# Designing a minibinder for a DUF4254 domain-containing protein from Nocardia huaxiensis

Target sequence: MKLSSELWADHRRRRLEPPAPTESAFPTGEALLSAIRNHHIDDHPLTRYANKLGTVHRLLLKIPGTRTMLGIERVELIHAIDSWARTGDPTRQSCGSLGARIDLIAETQVRAYHLLMSEDPGDPRVHAAWHDLAQLVDDYTCATAESAS

Starting binder sequence: SRRIEEVLEIIRAFAEYYEEEARAVIADGGGSESSRRRISRIKRAFVFAVDFLIDLIRALRASSSSSS

Here is the predicted structure of the unmutated complex.
Amino acid sequence: MKLSSELWADHRRRRLEPPAPTESAFPTGEALLSAIRNHHIDDHPLTRYANKLGTVHRLLLKIPGTRTMLGIERVELIHAIDSWARTGDPTRQSCGSLGARIDLIAETQVRAYHLLMSEDPGDPRVHAAWHDLAQLVDDYTCATAESAS
Amino acid sequence: SRRIEEVLEIIRAFAEYYEEEARAVIADGGGSESSRRRISRIKRAFVFAVDFLIDLIRALRASSSSSS
Repeated sequence: MKLSSELWADHRRRRLEPPAPTESAFPTGEALLSAIRNHHIDDHPLTRYANKLGTVHRLLLKIPGTRTMLGIERVELIHAIDSWARTGDPTRQSCGSLGARIDLIAETQVRAYHLLMSEDPGDPRVHAAWHDLAQLVDDYTCATAESAS
Repeated sequence: SRRIEEVLEIIRAFAEYYEEEARAVIADGGGSESSRRRISRIKRAFVFAVDFLIDLIRALRASSSSSS
């Protein structure tokens, strides 16, 4: 069995499948990641907030002297996400701060990419960062799937 | 260009690394719930990194075409 070809088939299948409906639902983890890397931003408040968090974290790496101003914007974005979750279906509030969760995903993706481009591909720190990201996205998916049902 | 080739090399290295990692999990006792979660995490880490790297290749191709 070729595990590499299975991984590639799984990847292709996922990119061709239509996204789940999102009017009152949460975006997929994949949609959040796409927005964070500034590739595609769905018309959803959470993907728009995630896109801005991605920008904040990229700037925090690039320009450390703006840490106070970017920290304020980061907190405001976390609160905006939590406010959106609170004003929607009451069952959305089941798993702590959604804003903190999405912020951590954005920070981790930005860090994982930075490590990937600055270190050897075989460095354990690079792989650990991408495993951390996968865990956080799985946690988000489980938390939001339970809330949506 | 050299940057696109470097990104392709990273993709190949990731595929080999994660394929070996998955194989090791299966050898340690595939079929358990813990092992299934580890395999799922390996697949997701690979997909997330490859999605990012494919988007980077597209951006690099667009930049190369429009800049001298």

All structures and outcomes described here came from computational prediction, and none was measured experimentally.

## Trial 1: F14Y/R44I/V47E

The starting binder, the first parent, was changed by F14Y/R44I/V47E, with no net effect on predicted binding. In the binder's first helix, F14 had rested against the target's L116, V126, H127 and W130. Tyrosine kept only H127 of these, but met P121 and hydrogen-bonded to its backbone. In the second helix, I44 traded a salt bridge with target D138 for contact with A134, while E47 paired with target R14 but lay near the like-charged D10. Gains and losses may have cancelled, and the parent was kept.

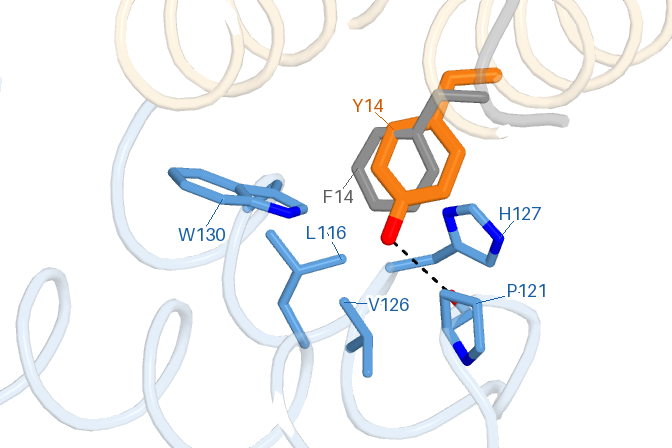
F14Y with target L116, P121, V126, H127 and W130, showing the old side chain in gray, the new one in orange and the target's residues in blue. Here and below, any dashes link polar atoms that lie close in one sampled model; the text follows the consensus of the predictions, so the two can differ.

## Trial 2: E21R/F52S

E21R/F52S seemed to help predicted binding greatly, and this design became the parent. The bulky F52 had lain against the target's R37, Q109, Y113 and W130. Serine stayed beside Y113 and hydrogen-bonded to Q109, suggesting that a small side chain suited this partly polar spot. R21 only grazed target H131, giving up the glutamate's hydrogen bond. Elsewhere on the binder, Y18 eased away from H131 while R41 settled against H131 and A134. The helices may have seated differently, though neither replacement could be credited alone.

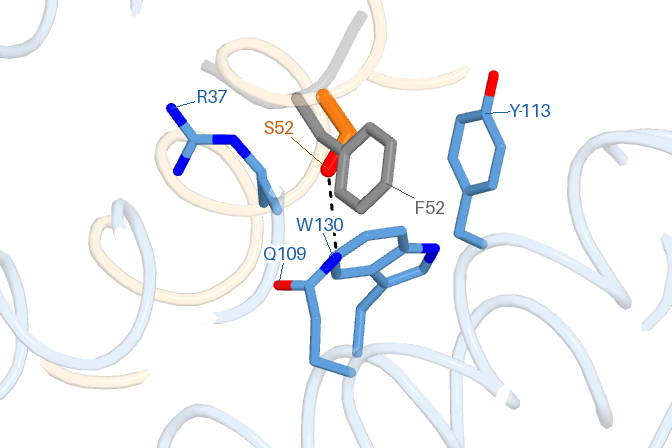
F52S beside target R37, Q109, Y113 and W130.

## Trial 3: Y18S/A45V/D51W

Introduced into the parent, Y18S/A45V/D51W produced a large loss in predicted binding and was dropped. The variant could not be placed reliably on the target, so its new contacts were unknown. Binder Y18 and D51 had made only glancing contacts, whereas A45 had sat against target W130. A branched valine may have crowded that ring, or the large tryptophan at 51 may have lacked room.

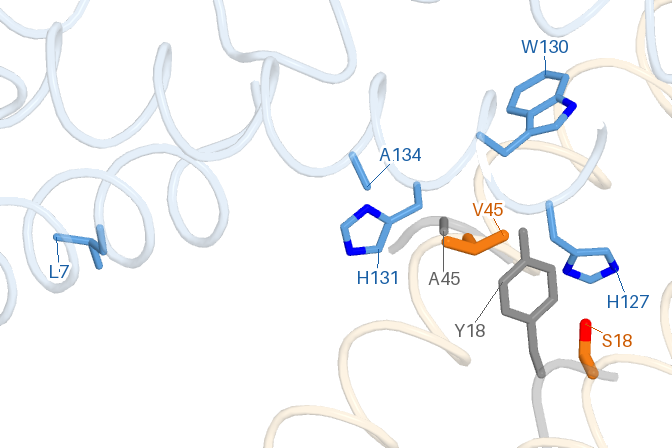
A45V and Y18S with target L7, H127, W130, H131 and A134.

## Trial 4: R41Q/R58K

R41Q/R58K was expected to weaken the complex greatly, so the parent stood. Binder R41 had stretched along the target's H131, A134 and Q135, hydrogen-bonding to Q135 and forming a salt bridge with D138. The shorter, neutral glutamine made only a hydrogen bond to H131. K58 remained near the like-charged target R15, just as the arginine had, which made position 41 the likelier source of the loss.

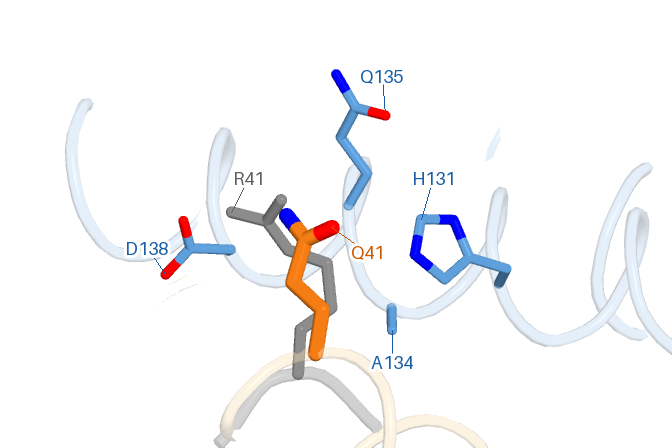
R41Q beside target H131, A134, Q135 and D138.

## Trial 5: I26W/R41Y

With I26W/R41Y, predicted binding was impaired, and the variant was set aside. Binder position 26 had no lasting contact with the target before or after. Y41 lay against the target's H131, Q135 and D138 and hydrogen-bonded to D138, but lost the A134 contact, the bond to Q135 and the salt bridge. A rigid ring perhaps covered this surface less well than a flexible arginine.

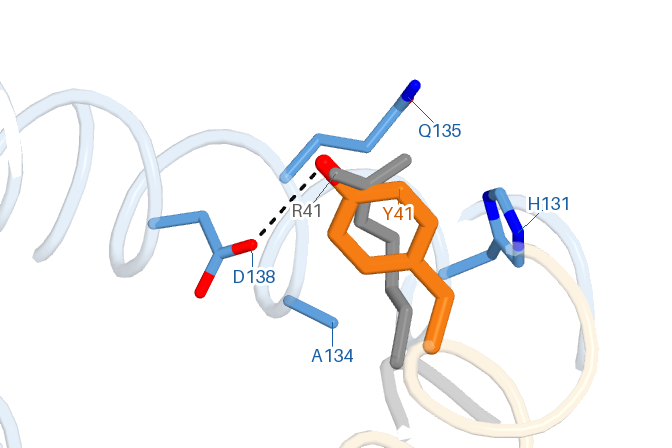
R41Y beside target H131, A134, Q135 and D138.

## Trial 6: F46L/S52L/D55L

F46L/S52L/D55L appeared to hurt predicted binding badly and was not carried forward. No dependable binding arrangement emerged. In the parent, F46 had touched the target's L7 and W8, S52 had hydrogen-bonded to Q109, and D55 had paired with R37. Leucine could supply neither polar interaction, and at 52 it restored some of the bulk removed with phenylalanine. Any of these changes could have contributed.

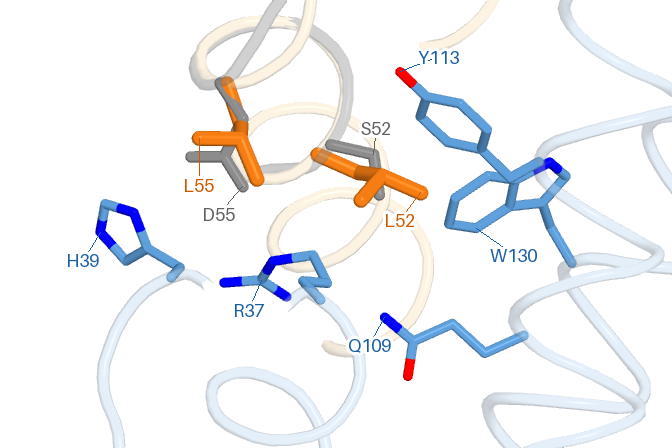
S52L and D55L with target R37, H39, Q109, Y113 and W130.

## Trial 7: Y17G/R37A/D55E

In the parent, Y17G/R37A/D55E produced a large gain in predicted binding, giving a new parent. Glutamate, one carbon longer than aspartate, kept the salt bridge from position 55 to target R37 and also lay against that arginine and H39. The binder's own R37 had no regular target contact, nor did the alanine replacing it. G17 largely gave up the tyrosine's contact with target H127.

Meanwhile, the binder's I10, A13 and R21 gained contacts with target M117, P121 and H127, respectively. Removing the tyrosine may have let the first helix settle closer, but its share of the gain was not isolated. Binder S52 lost its hydrogen bond to Q109, hinting that its small size mattered more than that bond.

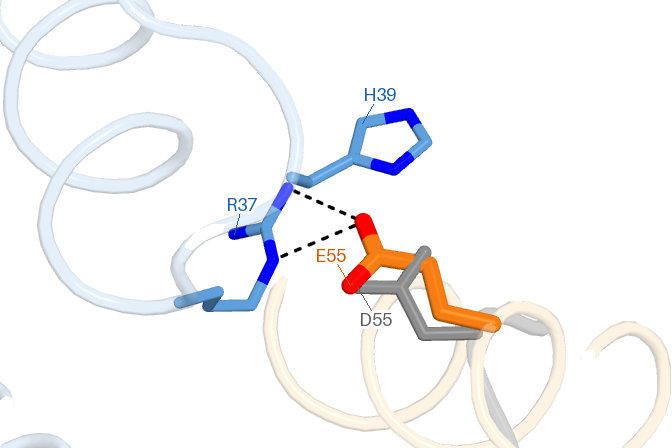
D55E beside target R37 and H39.

## Trial 8: Y18S/R38E/V47K

Y18S/R38E/V47K was expected to strengthen the complex, and it became the parent. Two second-helix positions that had not been engaging the target found partners: E38 lay against target H131 and hydrogen-bonded to it, and K47 formed a salt bridge with target E30. These polar contacts plausibly explained the gain. S18, like the tyrosine, merely brushed target H127. Its acceptance here suggested that A45V or D51W had caused the loss in trial 3, although the parent had changed since then.

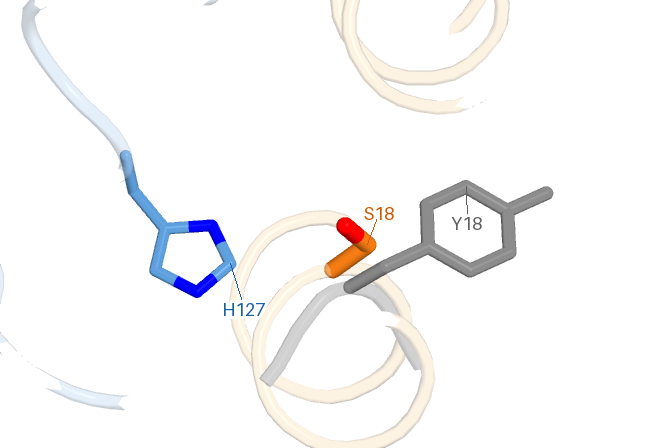
Y18S beside target H127.

## Trial 9: R2P/R41K

The binder was changed by R2P/R41K, with no net effect on computed binding, and the parent was retained. Position 2 stayed clear of the target. K41 kept the contacts with target H131 and Q135, including the hydrogen bond, but lost A134 and the salt bridge to D138. That bridge was apparently dispensable here, where a long, flexible, positive side chain still lay along the target helix.

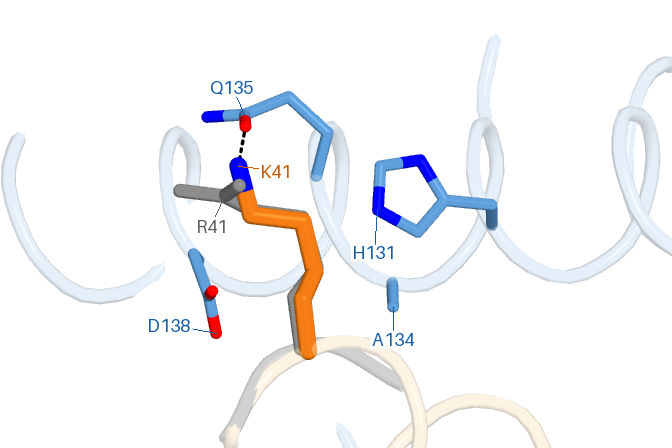
R41K beside target H131, A134, Q135 and D138.

## Trial 10: A13I/E55S

A13I/E55S seemed neutral for predicted binding and was not adopted. Binder I13 touched target P121 as alanine had, gaining no further partner from its extra bulk. S55 lost the H39 contact and replaced the salt bridge to target R37 with a hydrogen bond. A small polar residue therefore looked like a workable substitute for the acid.

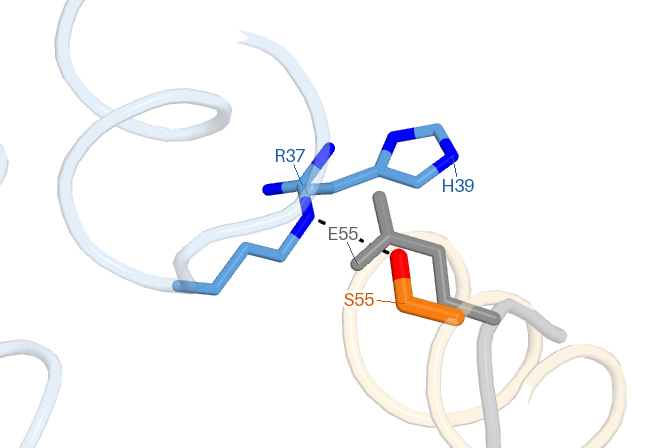
E55S beside target R37 and H39.

## Trial 11: I10Y/A49V/L53N

Introduced into the parent, I10Y/A49V/L53N produced a steep loss in predicted binding and was discarded. The variant's position on the target was too uncertain for contacts to be read. All three original residues had faced nonpolar surface: I10 against the target's L116, M117 and P121, A49 against W130, and L53 against L116. Added bulk at 10 and 49, together with a polar amide at 53, may have spoiled this hydrophobic fit.

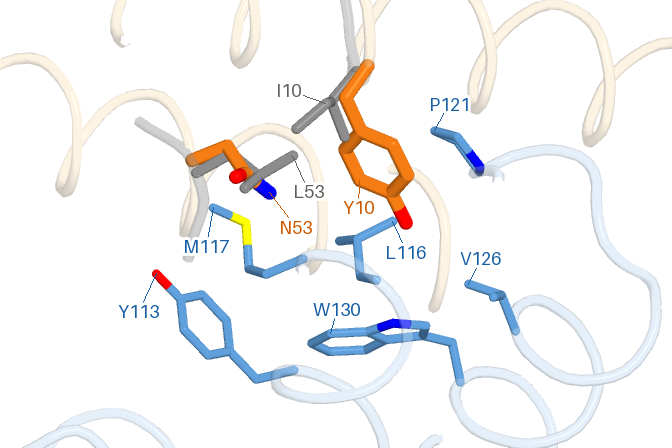
I10Y and L53N, with the variant laid onto the parent's pose, near target Y113, L116, M117, P121, V126 and W130.

## Trial 12: E19Q/R41K

E19Q/R41K was expected to weaken the complex severely, and the parent stayed. The binder moved on the target, with K41 retaining only its H131 contact and hydrogen bond to Q135. Because R41K had been tolerated in trial 9, suspicion fell on E19Q or the combination. Yet neither residue at binder position 19 consistently touched the target, so the contacts did not explain the size of the loss.

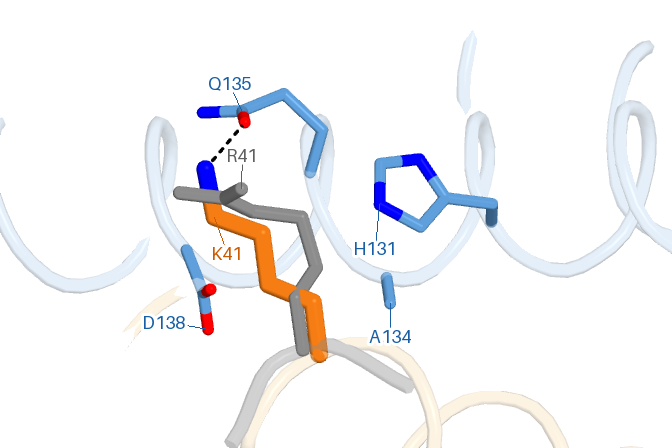
R41K with target H131, A134, Q135 and D138.

## Trial 13: L56R/S67A

With L56R/S67A, predicted binding was greatly impaired, and the variant was dropped. The binder adopted a different placement. L56 had only skimmed the target's Y113 and M117, and arginine found no stable partner, while position 67 made no lasting contact in either form. A charge beside that hydrophobic patch may have been unfavorable, but such light original contacts left the cause uncertain.

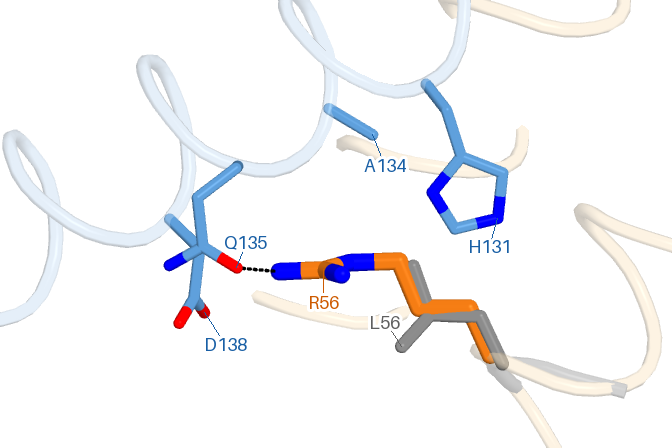
L56R, with the old binder laid onto the new pose, near target H131, A134, Q135 and D138.

## Trial 14: A49V/L53Q/E55Y

A49V/L53Q/E55Y seemed to hurt predicted binding and was not kept. V49 still met target W130, so valine could fit there. Q53 only grazed the target's Y113, L116 and M117, and binder F14 also lost its hold on L116. Y55 touched target H39 but no longer engaged R37. Since trial 10 had tolerated losing that salt bridge, loosened packing around L116 was a plausible cause, consistent with the other polar replacement of L53 in trial 11.

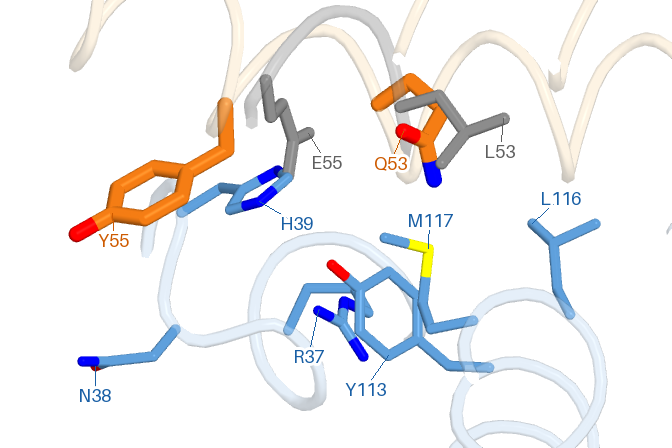
E55Y and L53Q with target R37, N38, H39, Y113, L116 and M117.

## Trial 15: R21N/R41M/F48M

Introduced into the parent, R21N/R41M/F48M produced a large loss in modelled binding and was rejected. The binder was displaced, none of the new side chains held on to the target, and E38 lost target H131. F48 had nestled among the target's L33, W130, L133, A134 and V137, a hydrophobic pocket that probably suited a broad ring better than a flexible methionine. However, R21's contact with H127 and all of R41's interactions vanished too, so the blame could not be divided.

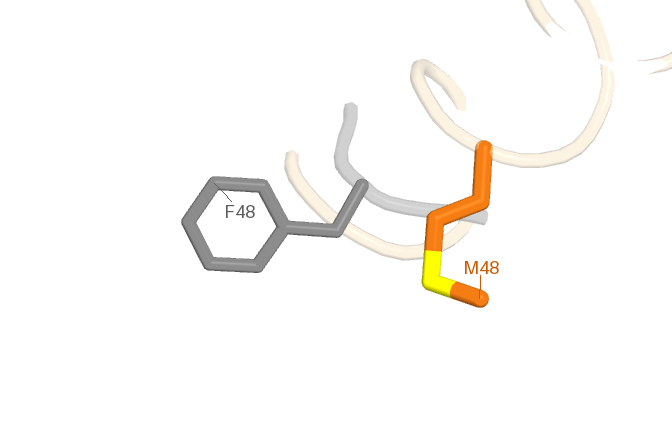
F48M, with the old binder laid onto the new pose and no target residue close enough to be drawn.

## Trial 16: R41N/A49R/E55Q

R41N/A49R/E55Q was expected to weaken the complex greatly, leaving the parent in place. No trustworthy docked arrangement was obtained. Asparagine was probably too short to reproduce R41's interactions, and glutamine lacked the charge to pair with target R37. At binder position 49, where alanine and valine had both fitted against target W130, a long, charged arginine may have been especially hard to accommodate.

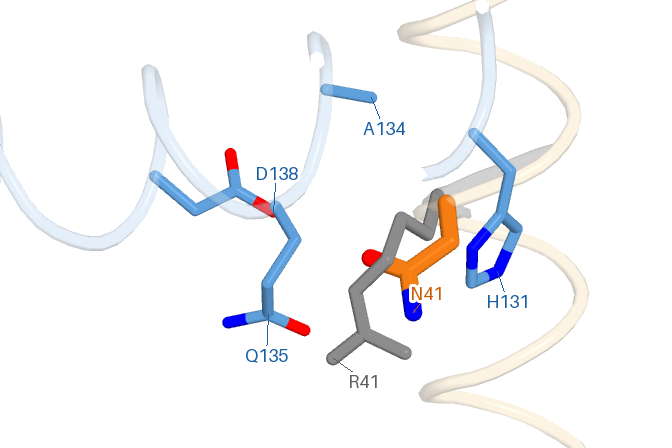
R41N, with the variant laid onto the parent's pose, near target H131, A134, Q135 and D138.

## Trial 17: I10R/E55S/S64E

The binder was changed by I10R/E55S/S64E, with no net effect on predicted binding, and the parent was kept. R10 still lay against target M117 and P121 and hydrogen-bonded to the backbone of L116 and E119, perhaps offsetting the lost packing against L116. S55 had only faint contact with target R37 and H39, again suggesting that the salt bridge was optional. Binder position 64 remained uninvolved.

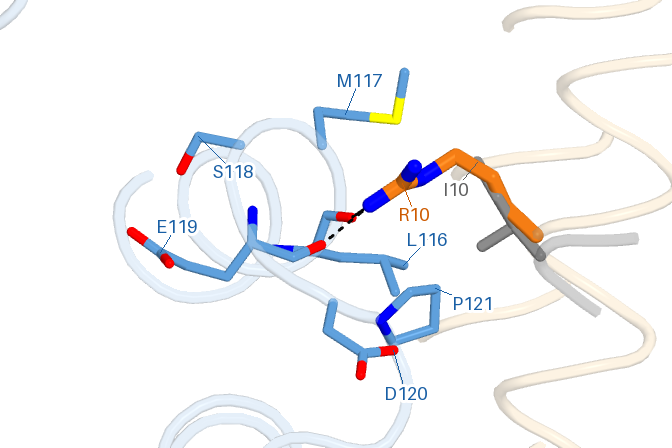
I10R with target L116, M117, S118, E119, D120 and P121.

## The final design

The best design came from trial 8 and carried Y17G/Y18S/E21R/R37A/R38E/V47K/F52S/D55E. It was predicted to bind far better than the start, with a confidently modelled interface.

Final binder sequence: SRRIEEVLEIIRAFAEGSEERARAVIADGGGSESSRAEISRIKRAFKFAVDSLIELIRALRASSSSSS

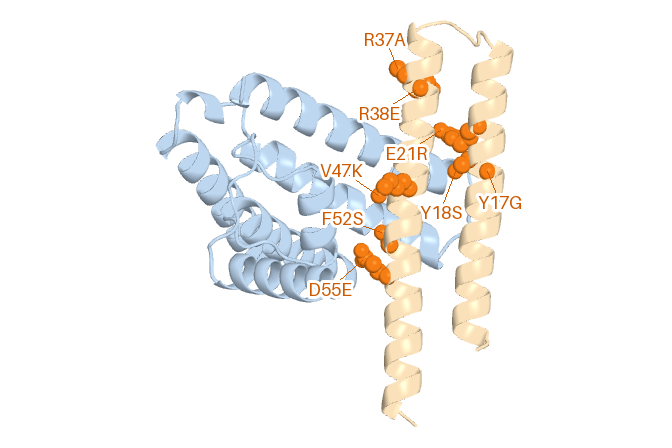
The whole final complex, with the target in pale blue, the binder in pale orange and the side chains that differ from the start as orange spheres.

## What this target wants from a binder

The predictions favored a hydrophobic core built around target W130 and L116. Binder F14 and F48 supplied broad aromatic rings, A45 and A49 offered small faces to W130, and L53 covered L116. I10 and A13 extended this surface toward P121, where arginine at 10 and isoleucine at 13 were also tolerated. Beside target Y113, the small S52 was favored over bulkier hydrophobic residues.

Around the core, the predictions favored complementary polar side chains: E38 toward target H131, K47 toward E30, R44 toward D138, R21 against H127, and glutamate or serine at 55 toward R37. Arginine was the most dependable choice at 41, spanning target H131 to D138, with lysine tolerated in only one of its two trials.

The predictions argued against shorter or neutral residues at 41, polar residues at 53, arginine at 49 or 56, crowding at 45 or 51, and giving up the ring at 48. Each warning came from replacements made in combination, so each remained an inference about the individual position.